# Mutating a nanobody against a bacterial CRISPR-associated protein

The target was a bacterial CRISPR-associated protein. Its site consisted mainly of helices and loops, where charged side chains lay among leucines and prolines.

Target sequence: MPKPHTLLCTIGTSLFHPNLSKLKDATRDPTLAALAQAYGLIDWQKVAELLHELEPTDRLCGAEINSVTDLLKQGFIERVHLHLLHSDTDDGQAIAKILQFYFKADGWQVTPHRVEGLRDDDPRAFRTHGLRNLAKIFGERVRETGAGFCAINATGGYKAQIAIAVLMGQALDIPVYYKHERFDAIIPFPPMPVALDFSIWQRASGMFMVLGKGEVVPWEQYREDWDERFETLINREEIDGND

Starting nanobody (VHH): DVQLVESGGGLVQAGGSLRLSCAASGFTFSKKAMYWGRQAPGKGREWVSGILGSGSTTAYASSVKGRFTISRDNAKNTLYLQMNNLKPEDTALYYCVKRTYISYDDPDELSDNDYWGQGTQVTVSS

Co-folded model of the target and the binder:
Amino acid sequence: MPKPHTLLCTIGTSLFHPNLSKLKDATRDPTLAALAQAYGLIDWQKVAELLHELEPTDRLCGAEINSVTDLLKQGFIERVHLHLLHSDTDDGQAIAKILQFYFKADGWQVTPHRVEGLRDDDPRAFRTHGLRNLAKIFGERVRETGAGFCAINATGGYKAQIAIAVLMGQALDIPVYYKHERFDAIIPFPPMPVALDFSIWQRASGMFMVLGKGEVVPWEQYREDWDERFETLINREEIDGND
Amino acid sequence: DVQLVESGGGLVQAGGSLRLSCAASGFTFSKKAMYWGRQAPGKGREWVSGILGSGSTTAYASSVKGRFTISRDNAKNTLYLQMNNLKPEDTALYYCVKRTYISYDDPDELSDNDYWGQGTQVTVSS
């Protein structure tokens, strides 16, 4: 079986928080001193260059660099195309830009995607728009490339993103990987024979086609069903609540 | 695998000079910061100097600043330490170091889990 060559990677914030934002200014270490300066000057290309001074397994590089490196080293994927699915925040965009510089220098083709609504300062938009848009981007990218060539790296991002990534991997019949920081190991979630209901997605696709023809359709009906199903599934991956 | 092999140590009189070398292999040398550490008899390991992969930035412990010069030749995968005006307190086993982890809480501390060479002995007589 050929290895996946297209990796869909969710992006978290650990590279900035706590990593780069907490660096000491008066350190003797030349790499950390240069990183602190570049971060403070918002020189994202320089940050990426300096991160290459570190071992890619150094926790300071962040979960995304750590996990993509381990996936390659363990032979789960081939280095061709990396999709960076980042939060709808200034930090998310900046981290994605740093990772784009980093991985392009490492031989990847890199495509960043801003996930509209995926932000931690608006819980309502997060549950209703952010997670839905994340799933939509997964579906669109896998459809464009072909499921046999895709994998998801769910290591970075909010806990709810991991749940959505696992569910989408099952639905799209593609592997999902997660690097556990405490165990320092890649945890694969291979597709399982579990039935998922795609009727919401199919109806939404039909609604877009109908709306393109100028007809009015009650989108709120499909959106509310979608949100309720995701909120139910997400509760198993989150602390008690309606996340 | 990472291999670091130091050379150039020896016995020297106080005020003298030595140049240490470290041959590196098993990683992309030109893209990695490199370090010198030392361990004096009966003491713990001490950070001495560091240099970025490009060679553009160097740092030194206060005890050696102005006397020691770290450099690298990326074409030869070799790290150097030029030690001038040597003092008896510089007597130590000198190690070439490649770091595996840099803690933001203790960034100047070299770790037992870093990659260390076998070391080269420098002995400075009075």

All structures and binding effects here were model predictions, and experiments might show otherwise. Residues are numbered sequentially along each chain, without an antibody numbering scheme.

All three of the starting binder's complementarity-determining regions (CDRs) met the target. CDR1 and CDR2 reached target Glu53, while CDR3 formed salt bridges with target Arg28, Asp29 and Glu55. Each round mutated the running best, initially this starting design.

## Round 1: p.Ile102Thr

The p.Ile102Thr variant's predicted binding was stronger than that of the running best. In CDR3, isoleucine had rested against target Asp29, Leu32 and Leu54, with a backbone hydrogen bond to Asp58. The smaller, polar threonine only grazed target Arg59.

These local losses did not explain the gain. Adjustments elsewhere may have: binder Tyr35 gained a hydrogen bond to target Thr31, and binder Asp108 settled against target Thr27. The mutation was kept.

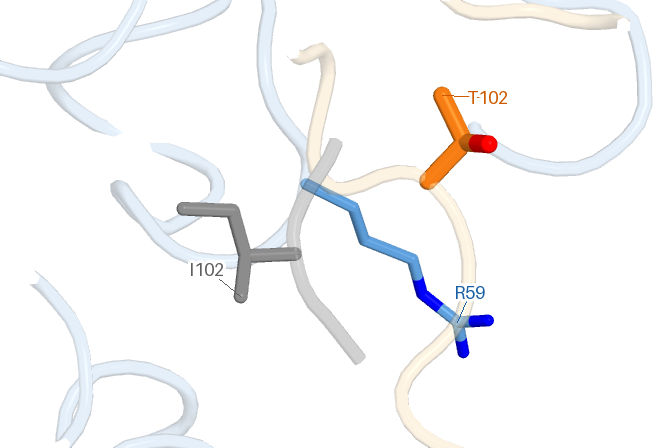
Binder p.Ile102Thr near target Arg59, with the old binder laid onto the new pose (old side chain gray, new orange, target residues blue). In every panel, a dashed line is a polar contact in that particular model; the text goes by what most predictions agree on, which may be fewer bonds.

## Round 2: p.Leu52Asp + p.Tyr101Gly + p.Asp108Ser

This variant showed greatly reduced predicted binding and was discarded. It could not be placed reliably, leaving only the old contacts to interpret. CDR2 Leu52 had lain against target Pro30, Thr31 and Glu53, where aspartate would probably meet charge repulsion. In CDR3, Tyr101 had hydrogen-bonded to target Asp29 and covered Leu32 and Leu54, while binder Asp108 had hydrogen-bonded to target Thr27. Any of the three changes could have mattered.

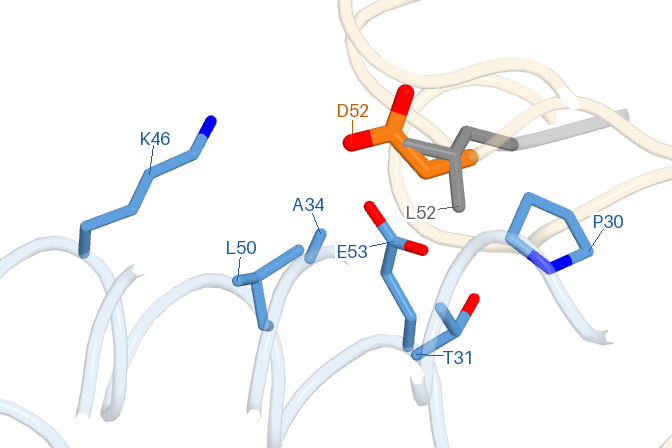
Binder p.Leu52Asp with target Pro30, Thr31, Leu50 and Glu53.

## Round 3: p.Thr57Asp + p.Tyr101Arg + p.Tyr104Glu

This variant was expected to bind more tightly than the running best, and all three mutations were carried forward. In CDR3, Arg101 formed salt bridges with target Asp29 and Asp58, acids that the neutral tyrosine had also contacted. Binder position 104 exchanged a hydrogen bond to target Asn19 for a salt bridge with Arg59, although the new glutamate approached target Glu181. CDR2 position 57 remained peripheral. Better charge pairing was a plausible cause, but no mutation was tested alone.

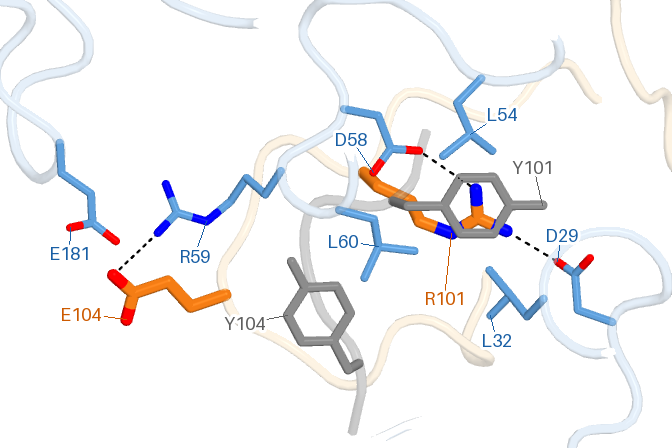
Binder p.Tyr101Arg + p.Tyr104Glu with target Asp29, Asp58, Arg59 and Glu181.

## Round 4: p.Lys32Thr + p.Leu52Lys + p.Thr100Asn

In predicted binding, this combination was a large step backward, and it was dropped. CDR1 Lys32 had hydrogen-bonded to the backbone of target His52 and Leu54, whereas the shorter threonine merely brushed Glu53. Binder Lys52 gave up leucine's contacts with target Thr31 and Glu53 and brought a positive charge near target Lys46. Binder Ala33 also lost its backbone hydrogen bond to target Glu53. A new hydrogen bond from CDR3 Asn100 to target Thr57 apparently could not compensate.

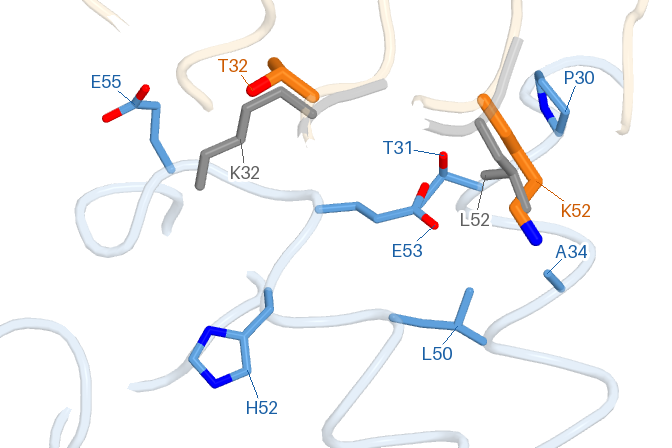
Binder p.Lys32Thr + p.Leu52Lys with target Pro30, Thr31, His52 and Glu53.

## Round 5: p.Arg101Ser

The CDR3 mutation p.Arg101Ser left predicted binding about as it was, so Arg101 stayed. Serine lost the salt bridges to target Asp29 and Asp58. Meanwhile, binder Lys32 gained a salt bridge with target Glu55, and binder Thr102 a backbone hydrogen bond to target Asp58. Either these offset the loss, or the arginine contributed less than its contacts suggested.

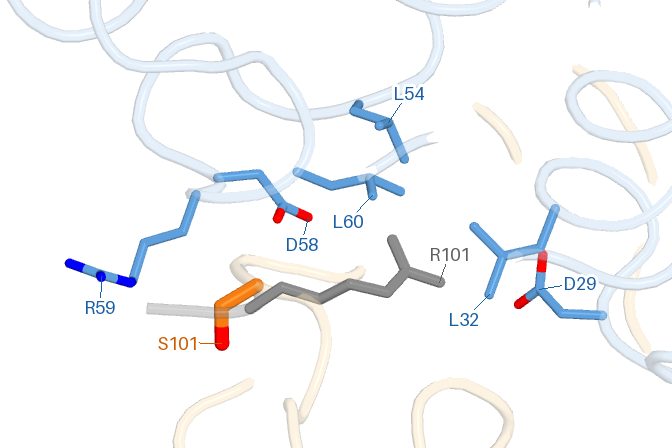
Binder p.Arg101Ser with target Asp29, Leu32, Asp58 and Arg59.

## Round 6: p.Lys32Phe + p.Tyr35Asn + p.Glu104Ser

Applied together, these mutations were predicted to be highly detrimental and were not kept. No dependable pose emerged. Phenylalanine could not donate the side-chain hydrogen bonds of binder Lys32, and asparagine was probably too short to replace CDR1 Tyr35 against target Asp29 and Thr31. Binder Ser104 lacked the charge that had paired with target Arg59.

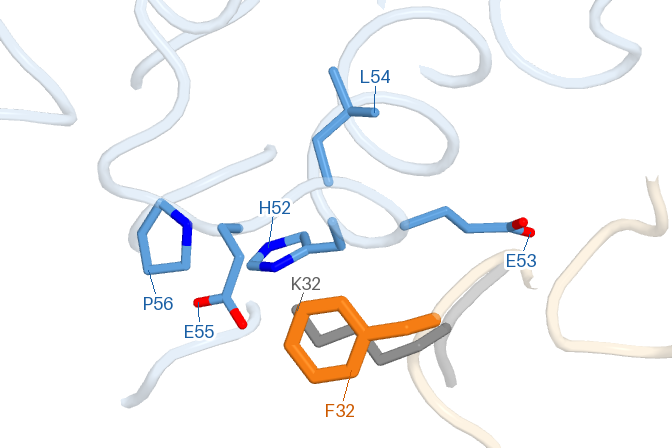
Binder p.Lys32Phe with target His52, Glu53, Leu54 and Glu55.

## Round 7: p.Lys32Leu + p.Ala33Ser + p.Asp108Ser

This variant's modelled binding was weaker than that of the running best, which was retained. Leucine at binder position 32 lay against target Leu54 and Glu55 but lost lysine's hydrogen bonds to the target backbone. Binder Ser108 lost aspartate's hydrogen bonds to target Thr27 and Asp29. CDR1 Ser33 added hydrogen bonds to target Thr31 and Glu53, but the losses seemed to outweigh them.

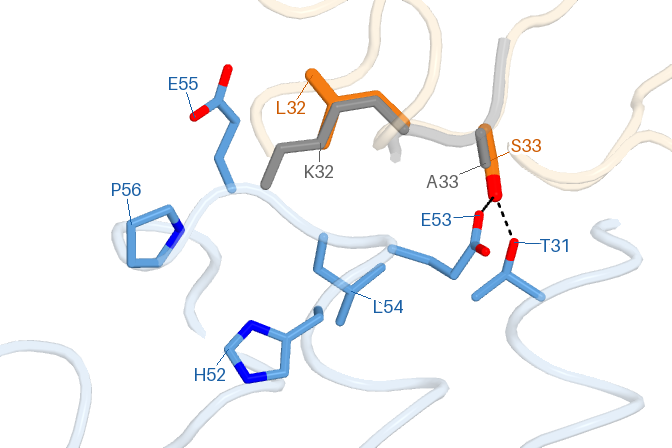
Binder p.Lys32Leu + p.Ala33Ser with target Thr31, Glu53, Leu54 and Glu55.

## Round 8: p.Ala33Tyr + p.Tyr35Leu + p.Ala59Val

This variant showed sharply reduced computed binding and was set aside. Its position on the target was uncertain. Binder Ala33 had made a backbone hydrogen bond to target Glu53, and CDR2 Ala59 had touched target Pro30, so larger residues may have crowded these close approaches. Binder Leu35 also lacked the hydroxyl with which tyrosine had engaged target Asp29 and Thr31.

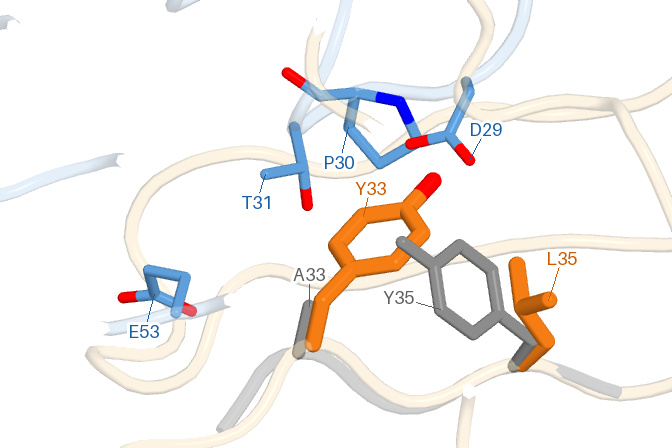
Binder p.Ala33Tyr + p.Tyr35Leu, laid onto the earlier design's pose, with target Asp29, Pro30, Thr31 and Glu53.

## Round 9: p.Thr102Ile + p.Glu104Ile + p.Glu109Arg

This CDR3 variant was expected to bind more tightly, and it became the running best. Binder Ile104 traded the salt bridge with target Arg59 for packing against Asn19, Lys22, Leu23 and Leu60. Binder Ile102, the starting residue, recovered its original contacts, while Arg109, like the glutamate before it, made no lasting contact.

Covering the target's leucines plausibly drove the gain, even though binder Arg101 lost its salt bridge to target Asp29 and neared Arg59. Since threonine had been favored in round 1, the value of Ile102 either depended on its neighbors or was secondary to the other mutations.

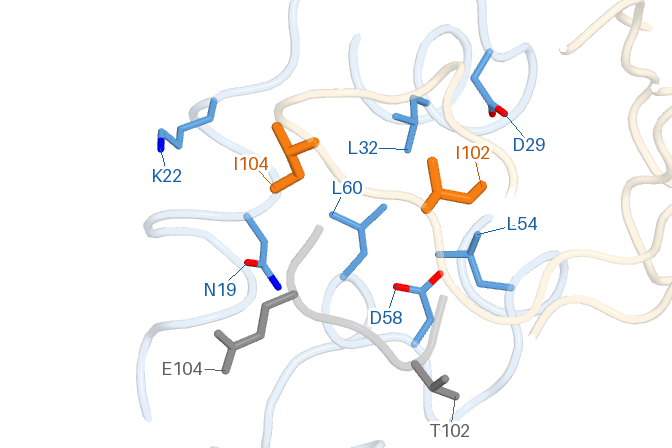
Binder p.Thr102Ile + p.Glu104Ile, with the old binder laid onto the new pose, beside target Asn19, Lys22, Leu32, Leu54 and Leu60.

## Round 10: p.Tyr35Leu + p.Gly50Phe + p.Leu52Val

For modelled binding, this combination was a major setback, and it was discarded. With no trustworthy pose, the causes could only be inferred. Binder Leu35 could not keep tyrosine's hydrogen bond to target Asp29. In CDR2, Phe50 added bulk where glycine had skirted target Pro30, and Val52 shortened a side chain that had reached target Pro30, Thr31 and Glu53.

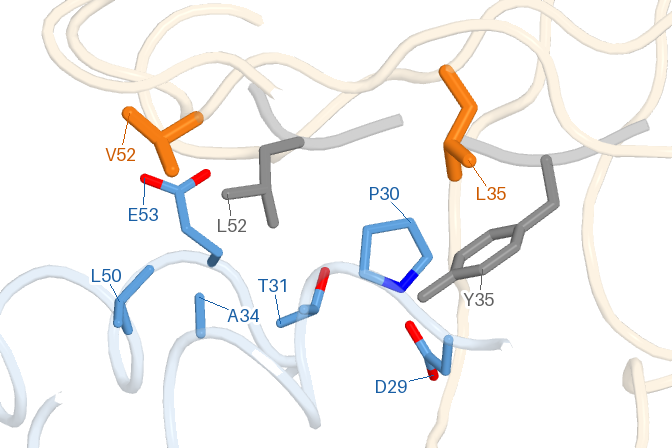
Binder p.Tyr35Leu + p.Leu52Val with target Asp29, Pro30, Thr31 and Glu53.

## Round 11: p.Ser56Asp + p.Arg101Tyr + p.Ile104Glu

These CDR2 and CDR3 mutations greatly weakened predicted binding and were not adopted. Binder Glu104 kept only target Leu60 among isoleucine's partners. Binder Tyr101 scarcely reached target Asp58, whereas arginine had lain against both Asp58 and Arg59. Binder position 56 made no stable contact in either form. Lost packing was a likely cause, but Tyr101 and Glu104 had each belonged to an earlier running best, so context probably mattered.

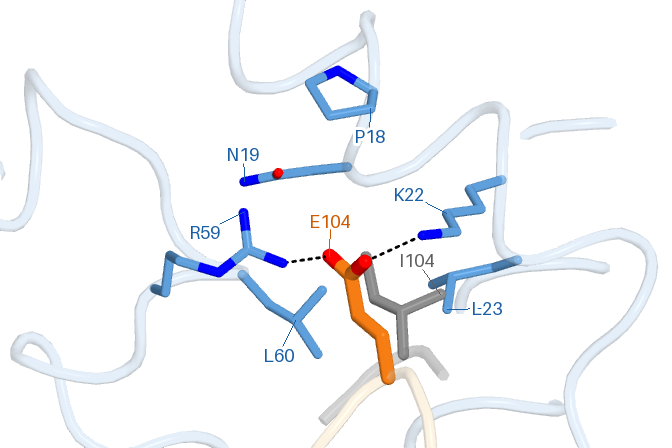
Binder p.Ile104Glu with target Asn19, Lys22, Leu23 and Leu60.

## Round 12: p.Leu52Lys + p.Ser54Leu + p.Ile102Asn

In this binder, the three mutations were predicted to be severely detrimental, and none was kept. The variant had no reliable pose. Binder Lys52 again put charge where leucine had packed, and polar Asn102 replaced a side chain that had covered target Leu32 and Leu54. CDR2 Ser54 had only skimmed target Glu53, so the role of its replacement was unclear.

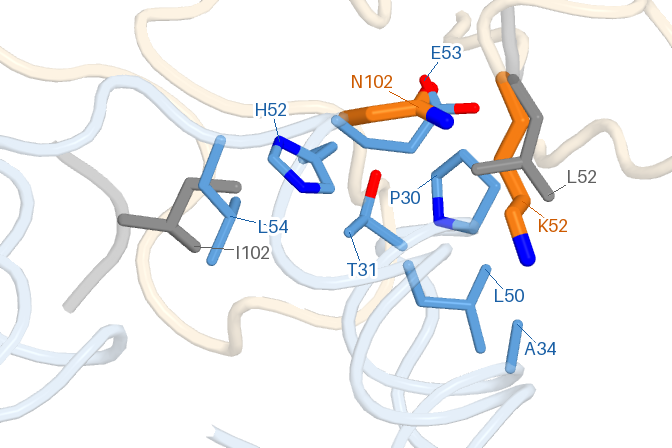
Binder p.Leu52Lys + p.Ile102Asn, laid onto the earlier design's pose, with target Pro30, Thr31, Glu53 and Leu54.

## Round 13: p.Ile104Phe

The computed binding of p.Ile104Phe was weaker than that of the running best, so isoleucine stayed. Phenylalanine still met target Asn19, Leu23 and Leu60 but lost Lys22. This single mutation suggested that shape mattered as well as hydrophobicity, with a branched chain fitting better than a flat ring.

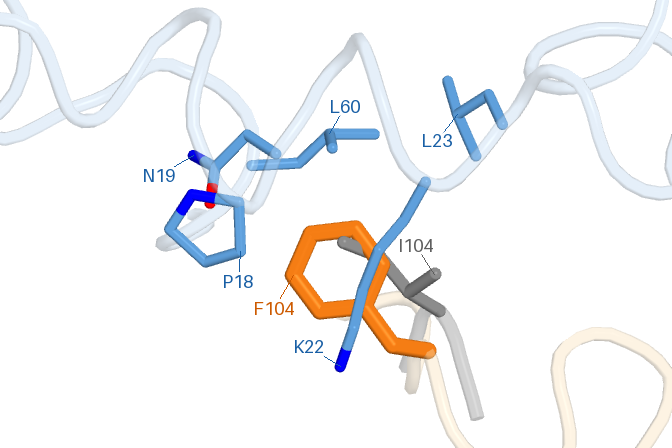
Binder p.Ile104Phe with target Asn19, Lys22, Leu23 and Leu60.

## Round 14: p.Ile51Trp + p.Gly53Met + p.Ile104Phe

This variant showed far poorer predicted binding and was rejected. It could not be positioned with confidence. In CDR2, Gly53 had made a backbone hydrogen bond to target Glu53, and binder Ile51 had lightly touched target Pro30. Because p.Ile104Phe alone had cost less, the bulky CDR2 residues probably added to the damage, perhaps by distorting the loop.

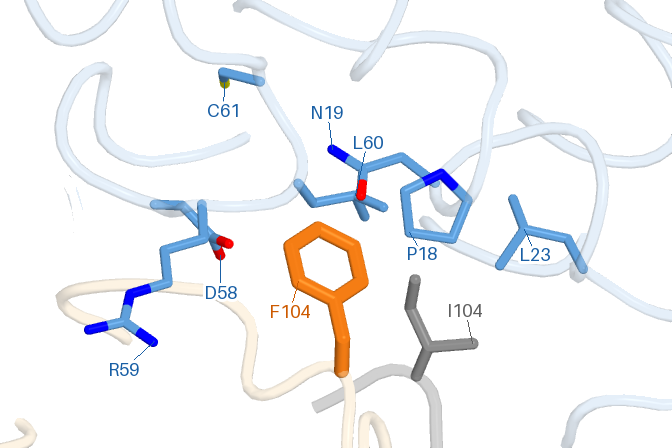
Binder p.Ile104Phe, with the variant laid onto the earlier design's pose, beside target Asn19, Leu23, Arg59 and Leu60.

## The final design: p.Thr57Asp + p.Tyr101Arg + p.Tyr104Ile + p.Glu109Arg

The round 9 variant was the best overall. Its predicted binding was far better than the starting design's, and its interface was modelled with moderate confidence.

Final sequence: DVQLVESGGGLVQAGGSLRLSCAASGFTFSKKAMYWGRQAPGKGREWVSGILGSGSDTAYASSVKGRFTISRDNAKNTLYLQMNNLKPEDTALYYCVKRTRISIDDPDRLSDNDYWGQGTQVTVSS

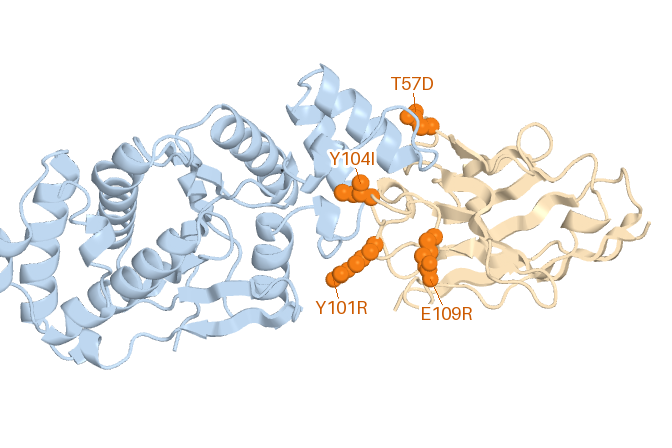
The final complex, with the target pale blue, the binder pale orange and side chains that differ from the start as orange spheres.

## What this target wants from a binder

The predictions favored branched, nonpolar CDR3 side chains against the target's leucines. The clearest case was binder Ile104, over target Leu23 and Leu60. Binder Ile102 covered target Leu32 and Leu54, although threonine was preferred there in the starting context. Binder position 101 accepted serine about as well as arginine.

The favored designs also kept binder Lys32 donating hydrogen bonds to the target backbone, Tyr35 engaging target Asp29, and nonpolar Leu52 beside target Thr31. Small binder residues at 33 and 53 accompanied backbone bonds to target Glu53. Binder Lys98, Arg99 and Asp108 paired with target Glu55, Asp29 and Arg28, respectively, though the first two were never varied.

The predictions disfavored phenylalanine in place of binder Ile104. They also argued against charge at binder position 52, bulk at 33, 50, 51 or 53, and removal of Lys32, Tyr35 or Asp108, although these warnings rested only on combined mutations.